# Minibinder variants against UPF0235 protein GX133_08670

An arginine in a loop of the target, UPF0235 protein GX133_08670 from Syntrophomonadaceae, stood out at the binding site because both helix 2 and helix 3 of a 75-residue minibinder reached it. All structures and binding effects described here were computed, and none was measured.

Target sequence: MLKLSKSAGGVRLEVKVQPRSSRNQIVGEQNGALKIRLTAPPVDGEANAALICFLPSRLRIPRQKIHLVKGDTSRQKIVEIDGLDPDQLLARLDLKPSL

Starting binder: SRAERNRRGLREYKRRANRAEAAFERRAAGSDMSNDELFDLLMDGLNDAADDYTGNPLVERDLDRRHAAVKRRYQ

Folding the sequences together gives this model.
């Protein structure tokens, strides 16, 4: 089950990035985190930029609404999305609500 | 020391990476997965093996080497 926490302005989630993949892809939930494959190499900055480009595009939100909170140099990251609650995020990801 | 911690981390990571490769070979045997799917599956396992060793330069070098080998195998 995807681990989500409500923040003051939105929702936080853990993201697990798999770099140098064959395609950009939201794989699904793994161990509470959202697993995302990116074609970008695992060098700092490139994978982060790809994440901030791909995830909001897939969720159909403006890039300004997504922020990398933690994990600049780690494959395990924390992302905050402004203006969504947990159920709205799950619906956009086509994942079942935790209720 | 830092050097000792890095060497210990490398050993631990290698055990996990070797197990991930072994598990991959068992799953891939007789499968109908495409080369891209096999590539992604093996890369996932190797990255997962390295997750607890972020910042260890010996681990990052070995992971880069294994990534290159996977690319040669499936691309």
């Amino acid at each position: 089950m995807l681990k989500l926490s409500k923040s003051a302005g939105g929702v936080r989630l853990e993201v697990k990035v798999q770099p140098r993949s064959s395609r950009n892809q939201i794989v699904g939930e793994q161990n509470g985190a959202l697993k995302i494959r990116l074609t970008a190499p695992p060098v700092d900055g490139e994978a982060n930029a790809a994440l901030i480009c791909f995830l909001p595009s897939r969720l159909r939100i403006p890039r300004q609404k997504i922020h990398l909170v933690k994990g600049d140099t780690s494959r395990q990251k924390i992302v905050e999305i402004d203006g969504l609650d947990p159920d709205q995020l799950l619906a956009r990801l086509d994942l079942k609500p935790s209720l | 020391s830092r050097a000792e911690r890095n060497r210990r981390g490398l050993r631990e990571y290698k055990r996990r990476a070797n197990r991930a490769e072994a598990a991959f070979e068992r799953r891939a045997a007789g499968s109908d997965m495409s080369n891209d799917e096999l590539f992604d599956l093996l890369m996932d396992g190797l990255n997962d093996a390295a997750d607890d060793y972020t910042g260890n330069p010996l681990v990052e070098r070995d992971l880069d080497r294994r990534h290159a080998a996977v690319k040669r195998r499936y691309q």

This arginine, target R20, met binder M43, D64 and H67. Along helix 2, binder D36, F39 and D40 lay against target S22, while D44, N47, D48 and D51 faced a basic surface formed by target K16, Q18, K35, R37 and R75. Each round mutated the best design so far, called the incumbent, and was compared with it. Residues below belong to the binder unless assigned to the target.

## Round 1: D51E, L63I, H67A

The mutations were D51E, L63I and H67A, and the predicted effect on binding was stabilizing. The longer E51 kept the salt bridge to target K16 and exchanged that to target R75 for a hydrogen bond to target Q76. A67 gave up the hydrogen bond to target R20, I63 stayed peripheral, and N47 gained packing and a hydrogen bond at target P19. No mutation could be credited alone, and all three were carried forward.

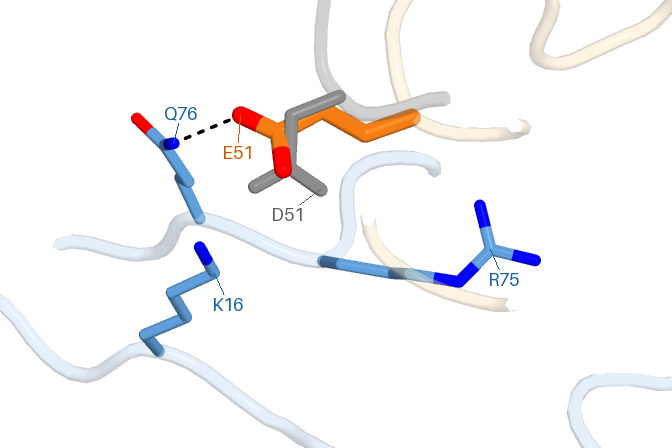
D51E near target K16, R75 and Q76, with the old side chain gray, the new one orange and target residues blue. Here and below, any dashes link polar atoms that lie close in one sampled model; some don't hold up in repeat predictions, and the text doesn't count them.

## Round 2: E37D, I63L

Introduced into the incumbent, E37D and I63L produced a gain in predicted binding. Neither acid at position 37 made a lasting target contact, and the restored L63 only grazed target R20. The contacts did not explain the gain. This variant became the incumbent.

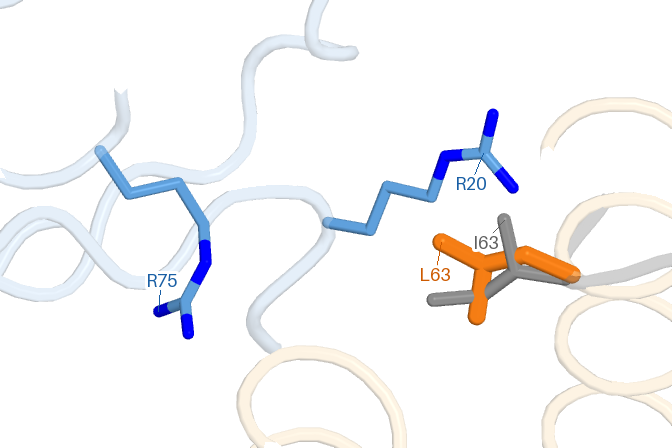
I63L near target R20 and R75.

## Round 3: N47F, E51D, D64N

When N47F, E51D and D64N were put into the binder, predicted affinity fell. F47 rested against target Q18, P19 and R75, but its ring could not reproduce the asparagine's hydrogen bonds to target Q18 and the P19 backbone. D51 traded target Q76 for R75, and the uncharged N64 lost the salt bridge to target R20. The polar losses at positions 47 and 64 were plausible causes. The incumbent was retained.

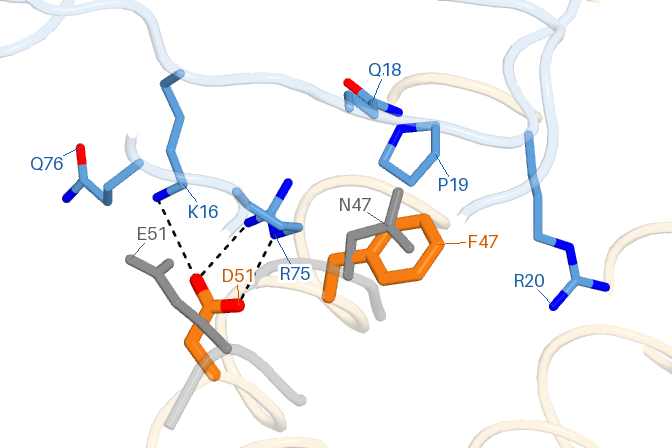
N47F and E51D with target K16, Q18, P19, R20, R75 and Q76.

## Round 4: F39T, E51W

With F39T and E51W, the binder's engagement with the target was expected to be severely impaired. No reliable pose emerged. In the incumbent, F39 covered target S21 and S22, and E51 paired with target K16. Threonine offered less packing surface and tryptophan replaced a charge with bulk, so either could have contributed. Neither was kept.

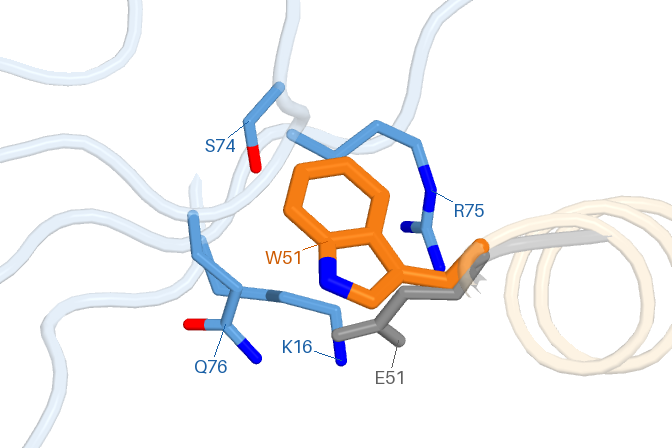
E51W laid onto the earlier design's pose, with target K16, S74, R75 and Q76.

## Round 5: D40R, D64N

For D40R with D64N, the computed verdict was a strong destabilization of binding, and the pair was dropped. D40 had hydrogen-bonded to the side chain and backbone of target S22, and D64 had paired with target R20. The variant's placement was uncertain, but arginine probably could not accept those hydrogen bonds and may have been repelled by nearby target R37.

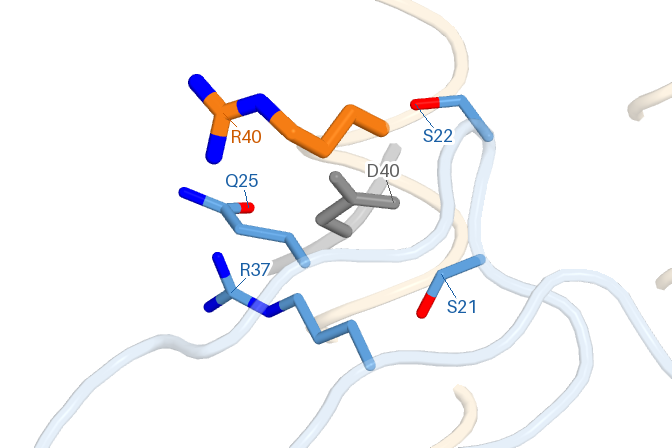
D40R with target S21, S22, Q25 and R37.

## Round 6: D40W, L63D

Introducing D40W and L63D produced a large loss in predicted binding, and the incumbent stood. The complex could not be modelled with confidence. L63 had only brushed target R20, so the likelier cause was the large indole replacing a compact hydrogen-bond acceptor at target S22, although the two mutations were not separated.

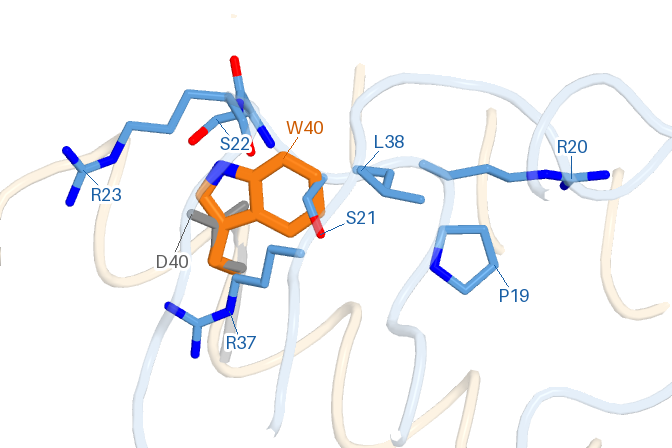
D40W laid onto the earlier design's pose, with target P19 through R23, R37 and L38.

## Round 7: D36N, E51R

When the binder received D36N and E51R, predicted affinity fell sharply, and both were discarded. No dependable binding geometry was obtained. D36 had leaned on target S22, and asparagine preserved its size. E51R was more drastic, reversing the charge of a residue paired with target K16 and presumably turning attraction into repulsion.

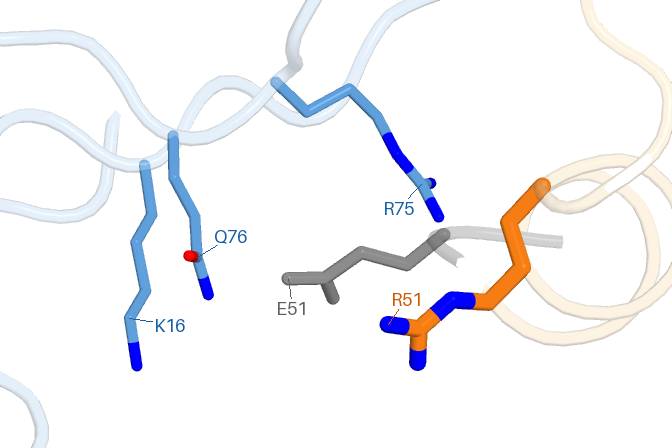
E51R with target K16, R75 and Q76.

## Round 8: D44H, D48E, L63D

Once the binder took on D44H, D48E and L63D, its modelled engagement was greatly impaired. H44 lost the salt bridges to target K35 and R37. E48 left target K16 and Q18 for R75, while N47 lost its hydrogen bond to target Q18 and E51 released target K16 and Q76. A new salt bridge from D63 to target R20 apparently could not offset this disruption along helix 2. The incumbent remained.

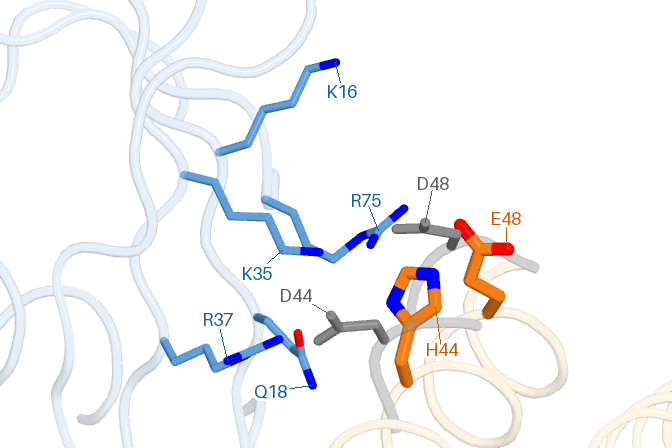
D44H and D48E with target K16, Q18, K35, R37 and R75.

## Round 9: N18G, N47Y

The mutations were N18G and N47Y, and the prediction was a marked destabilization of binding. The pose was unresolved. N18 had no stable target contact, though glycine could have loosened helix 1. Tyrosine was probably too long to reproduce the hydrogen bonds of N47 to target Q18 and P19. Neither mutation advanced.

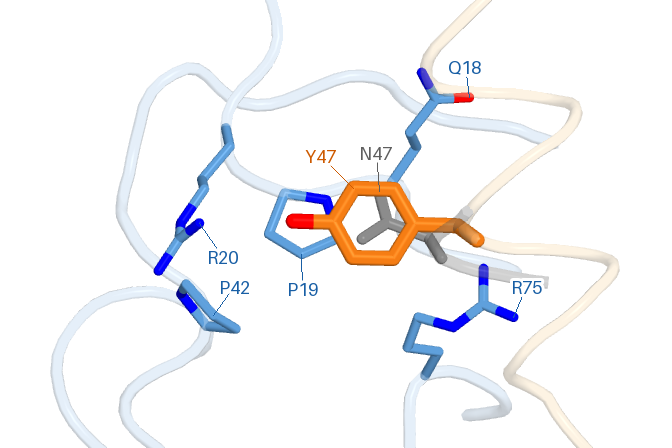
N47Y with target Q18, P19, R20, P42 and R75.

## Round 10: D44Q, N47Q, E51W

Placed in the incumbent, D44Q, N47Q and E51W produced a steep loss in computed binding and were rejected. New contacts could not be assigned reliably. The set removed the acids that had paired with target K35, R37 and K16 and lengthened the amide facing target Q18, so poorer charge matching and altered reach were both possible causes.

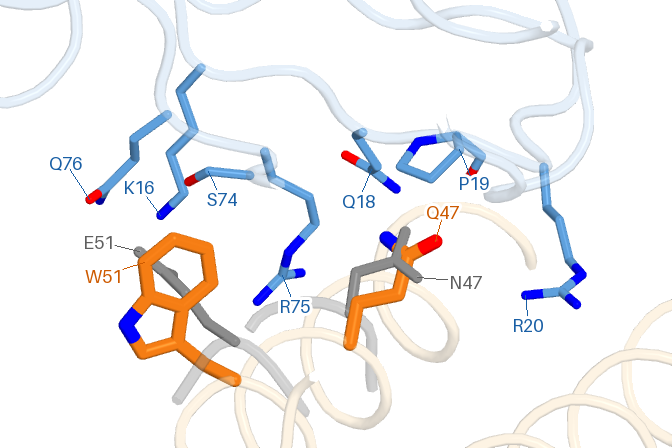
N47Q and E51W with target K16, Q18, P19, R75 and Q76.

## Round 11: N47Y, T54Q, A67Y

When N47Y, T54Q and A67Y were introduced, predicted affinity dropped far below that of the incumbent, which was kept. Y47 lay against target Q18, P19 and R75 and hydrogen-bonded to target R20 and R75, but no longer to target Q18 or P19. Q54 stayed marginal. Y67 packed against target R20, while M43 lost that contact, F39 left target S22, and D48 lost its hydrogen bond to target Q18. The aromatic contacts seemed to come at the expense of the existing fit.

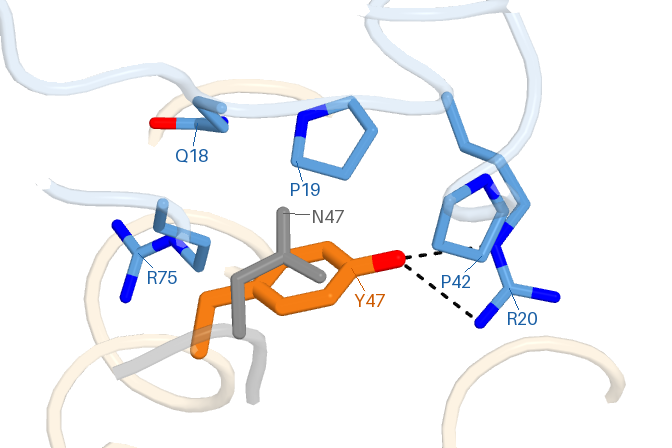
N47Y among target Q18, P19, R20, P42 and R75.

## Round 12: N47W, D48Y

A binder carrying N47W and D48Y was expected to engage the target far more weakly, and it was set aside. Its position on the target was poorly defined. N47 and D48 had each hydrogen-bonded to target Q18, and D48 had also paired with target K16. Neighboring aromatic rings probably suited this polar patch badly.

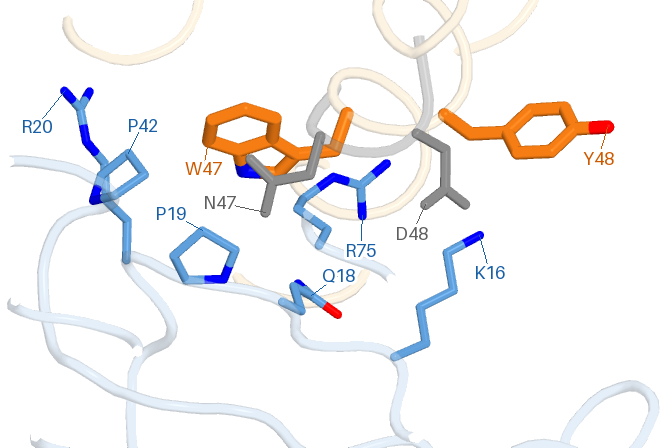
N47W and D48Y with target K16, Q18, P19, R20 and R75.

## Round 13: F39L, D44P

For F39L with D44P, the predicted effect on binding was strongly destabilizing, and neither was retained. The model gave no trustworthy pose. Proline removed the acid serving target K35 and R37 and, lacking a backbone amide hydrogen, may also have distorted helix 2. Any cost of losing the ring over target S21 and S22 could not be separated from this.

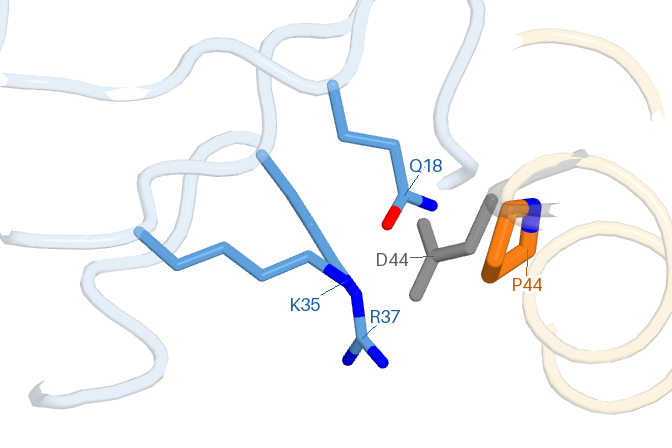
D44P with target Q18, K35 and R37.

## Round 14: D48L, D64K

Added to the incumbent, D48L and D64K produced a major loss in predicted binding and were not adopted. The bound arrangement was uncertain. Leucine could not replace the polar bonds of D48 to target K16 and Q18, and lysine put a positive charge where D64 had paired with target R20. Either may have weakened the attraction.

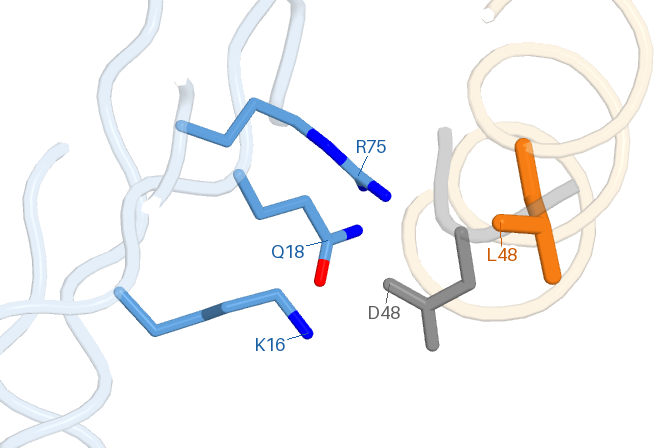
D48L with target K16, Q18 and R75.

## Round 15: F39H, E51D

When F39H and E51D were put into the binder, predicted affinity rose. H39 preserved the packing against target S21 and S22 and added a hydrogen bond to the backbone of target R20. D51 kept target K16 and exchanged target Q76 for a salt bridge to target R75. A ring able to hydrogen-bond plausibly suited the polar loop, although the gain belonged to the pair. Both entered the new incumbent.

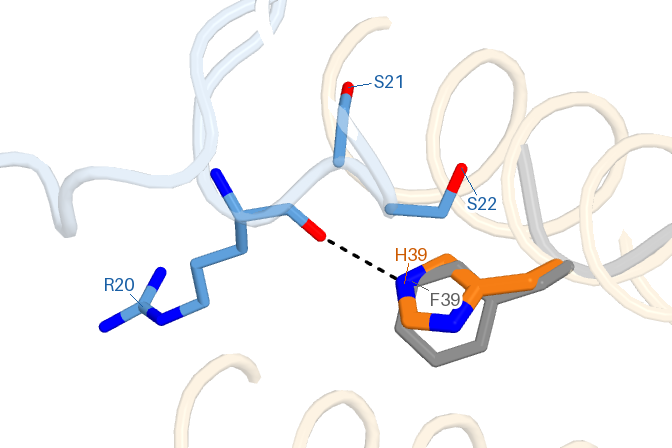
F39H with target R20, S21 and S22.

## Round 16: D36E, D37S

With D36E and D37S, engagement with the target was expected to be roughly preserved. In the current incumbent, D37 formed a salt bridge with target R23. S37 lost it, but E36 took it over while still touching target S22, which suggested compensation. D48 also lost a salt bridge to target R75. The incumbent was unchanged.

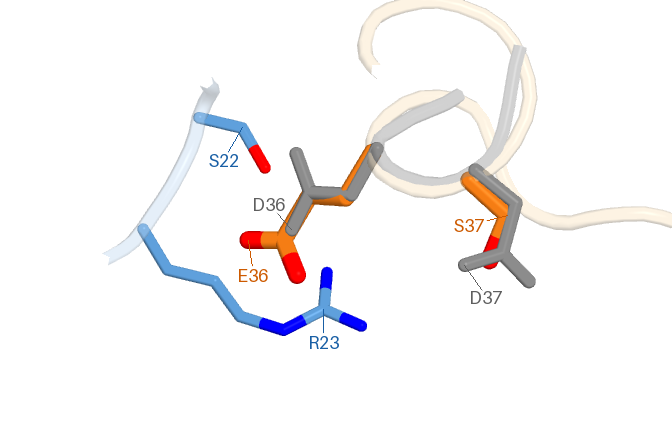
D36E and D37S with target S22 and R23.

## Round 17: N47Y, T54A

The mutations were N47Y and T54A, and the computed verdict was a severe destabilization of binding. Y47 pressed against target Q18, P19 and R75 without the asparagine's hydrogen bonds. H39 lost its bond to target R20 and its packing on target S22, and A67 replaced M43 against target R20. Because T54 had only skimmed target T73, tyrosine was the likelier cause. Both were discarded.

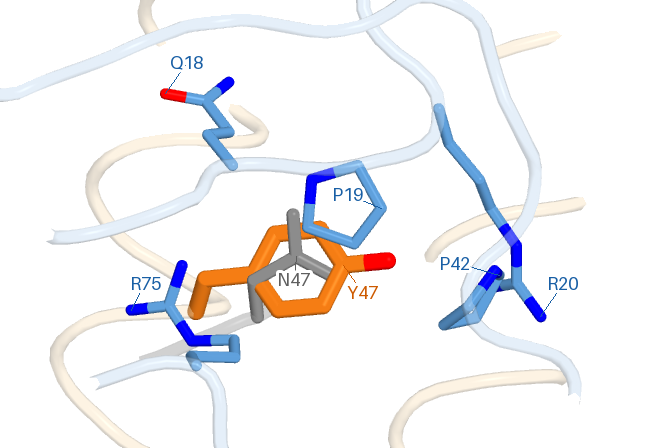
N47Y beside target Q18, P19, R20, P42 and R75.

## Round 18: D40N, D44N

Introduced together, D40N and D44N produced a large loss in predicted binding, and the incumbent stood. No convincing pose was found. D40 had been paired with target R23, and D44 with target K35 and R37. Since asparagine nearly matches aspartate in shape, the result suggested that the carboxylate itself mattered at one or both positions.

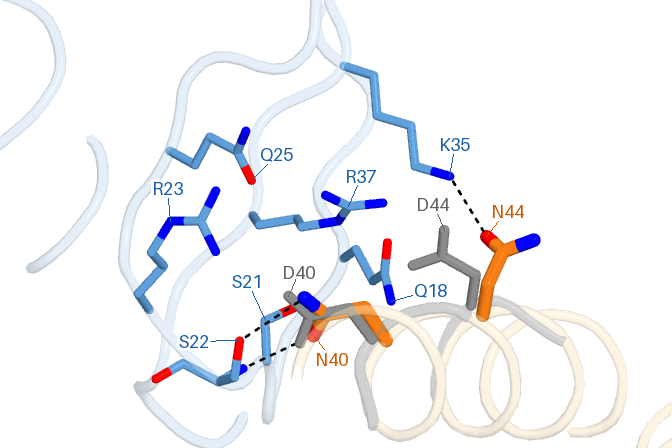
D40N and D44N with target Q18, S22, R23, K35 and R37.

## Round 19: M43A, A67Y

When the binder received M43A and A67Y, predicted affinity fell steeply, and neither was kept. The short A43 scarcely reached target Q18 and R20, and D51 lost its salt bridge to target K16. Y67 packed against target R20 from helix 3, but apparently did not substitute for the flexible methionine that had lain against it.

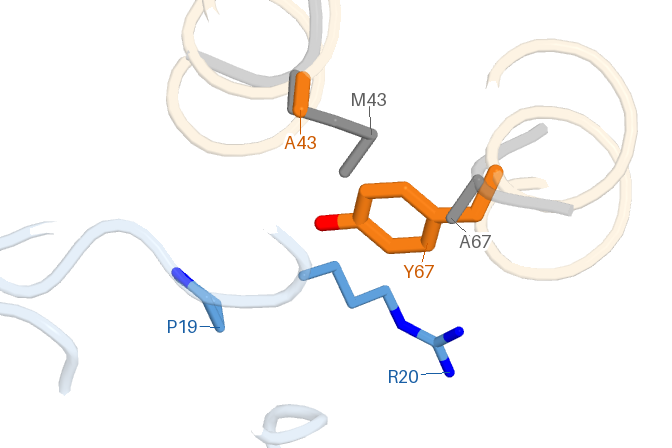
M43A and A67Y with target P19 and R20.

## The final design and the target's preferences

The best design was the variant from round 15, which was predicted to bind far better than the start. Its net mutations were E37D, F39H and H67A, as positions 51 and 63 had returned to their starting residues.

Final binder: SRAERNRRGLREYKRRANRAEAAFERRAAGSDMSNDDLHDLLMDGLNDAADDYTGNPLVERDLDRRAAAVKRRYQ

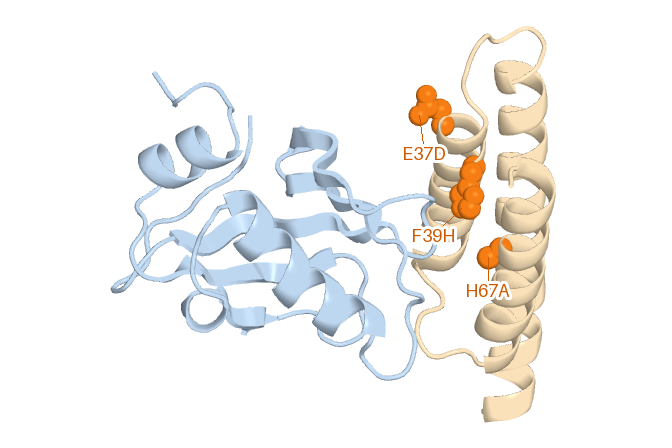
The final complex, with the target pale blue, the binder pale orange and side chains that differ from the start as orange spheres.

The predictions favored an acidic face on helix 2 against this basic site. D40 served target S22 and R23, D44 served target K35 and R37, and D48 and D51 served target K16 and R75. Either aspartate or glutamate appeared acceptable at position 51, and an acid at 36 or 37 could reach target R23.

Among these charges, the favored design held a small amide, N47, bonded to target Q18 and P19, and a polar ring, H39, over target R20 to S22. Target R20 was further held by M43 packing and a D64 salt bridge, with a small residue sufficing at position 67.

The predictions disfavored variants that neutralized or reversed the acids at 40, 44, 48, 51 or 64, placed an aromatic ring at 47, put proline in helix 2, or shortened M43 while enlarging A67. Because mutations always came in groups, these preferences remained inferences. Together they pointed to matched charges and compact hydrogen-bonding side chains over added bulk.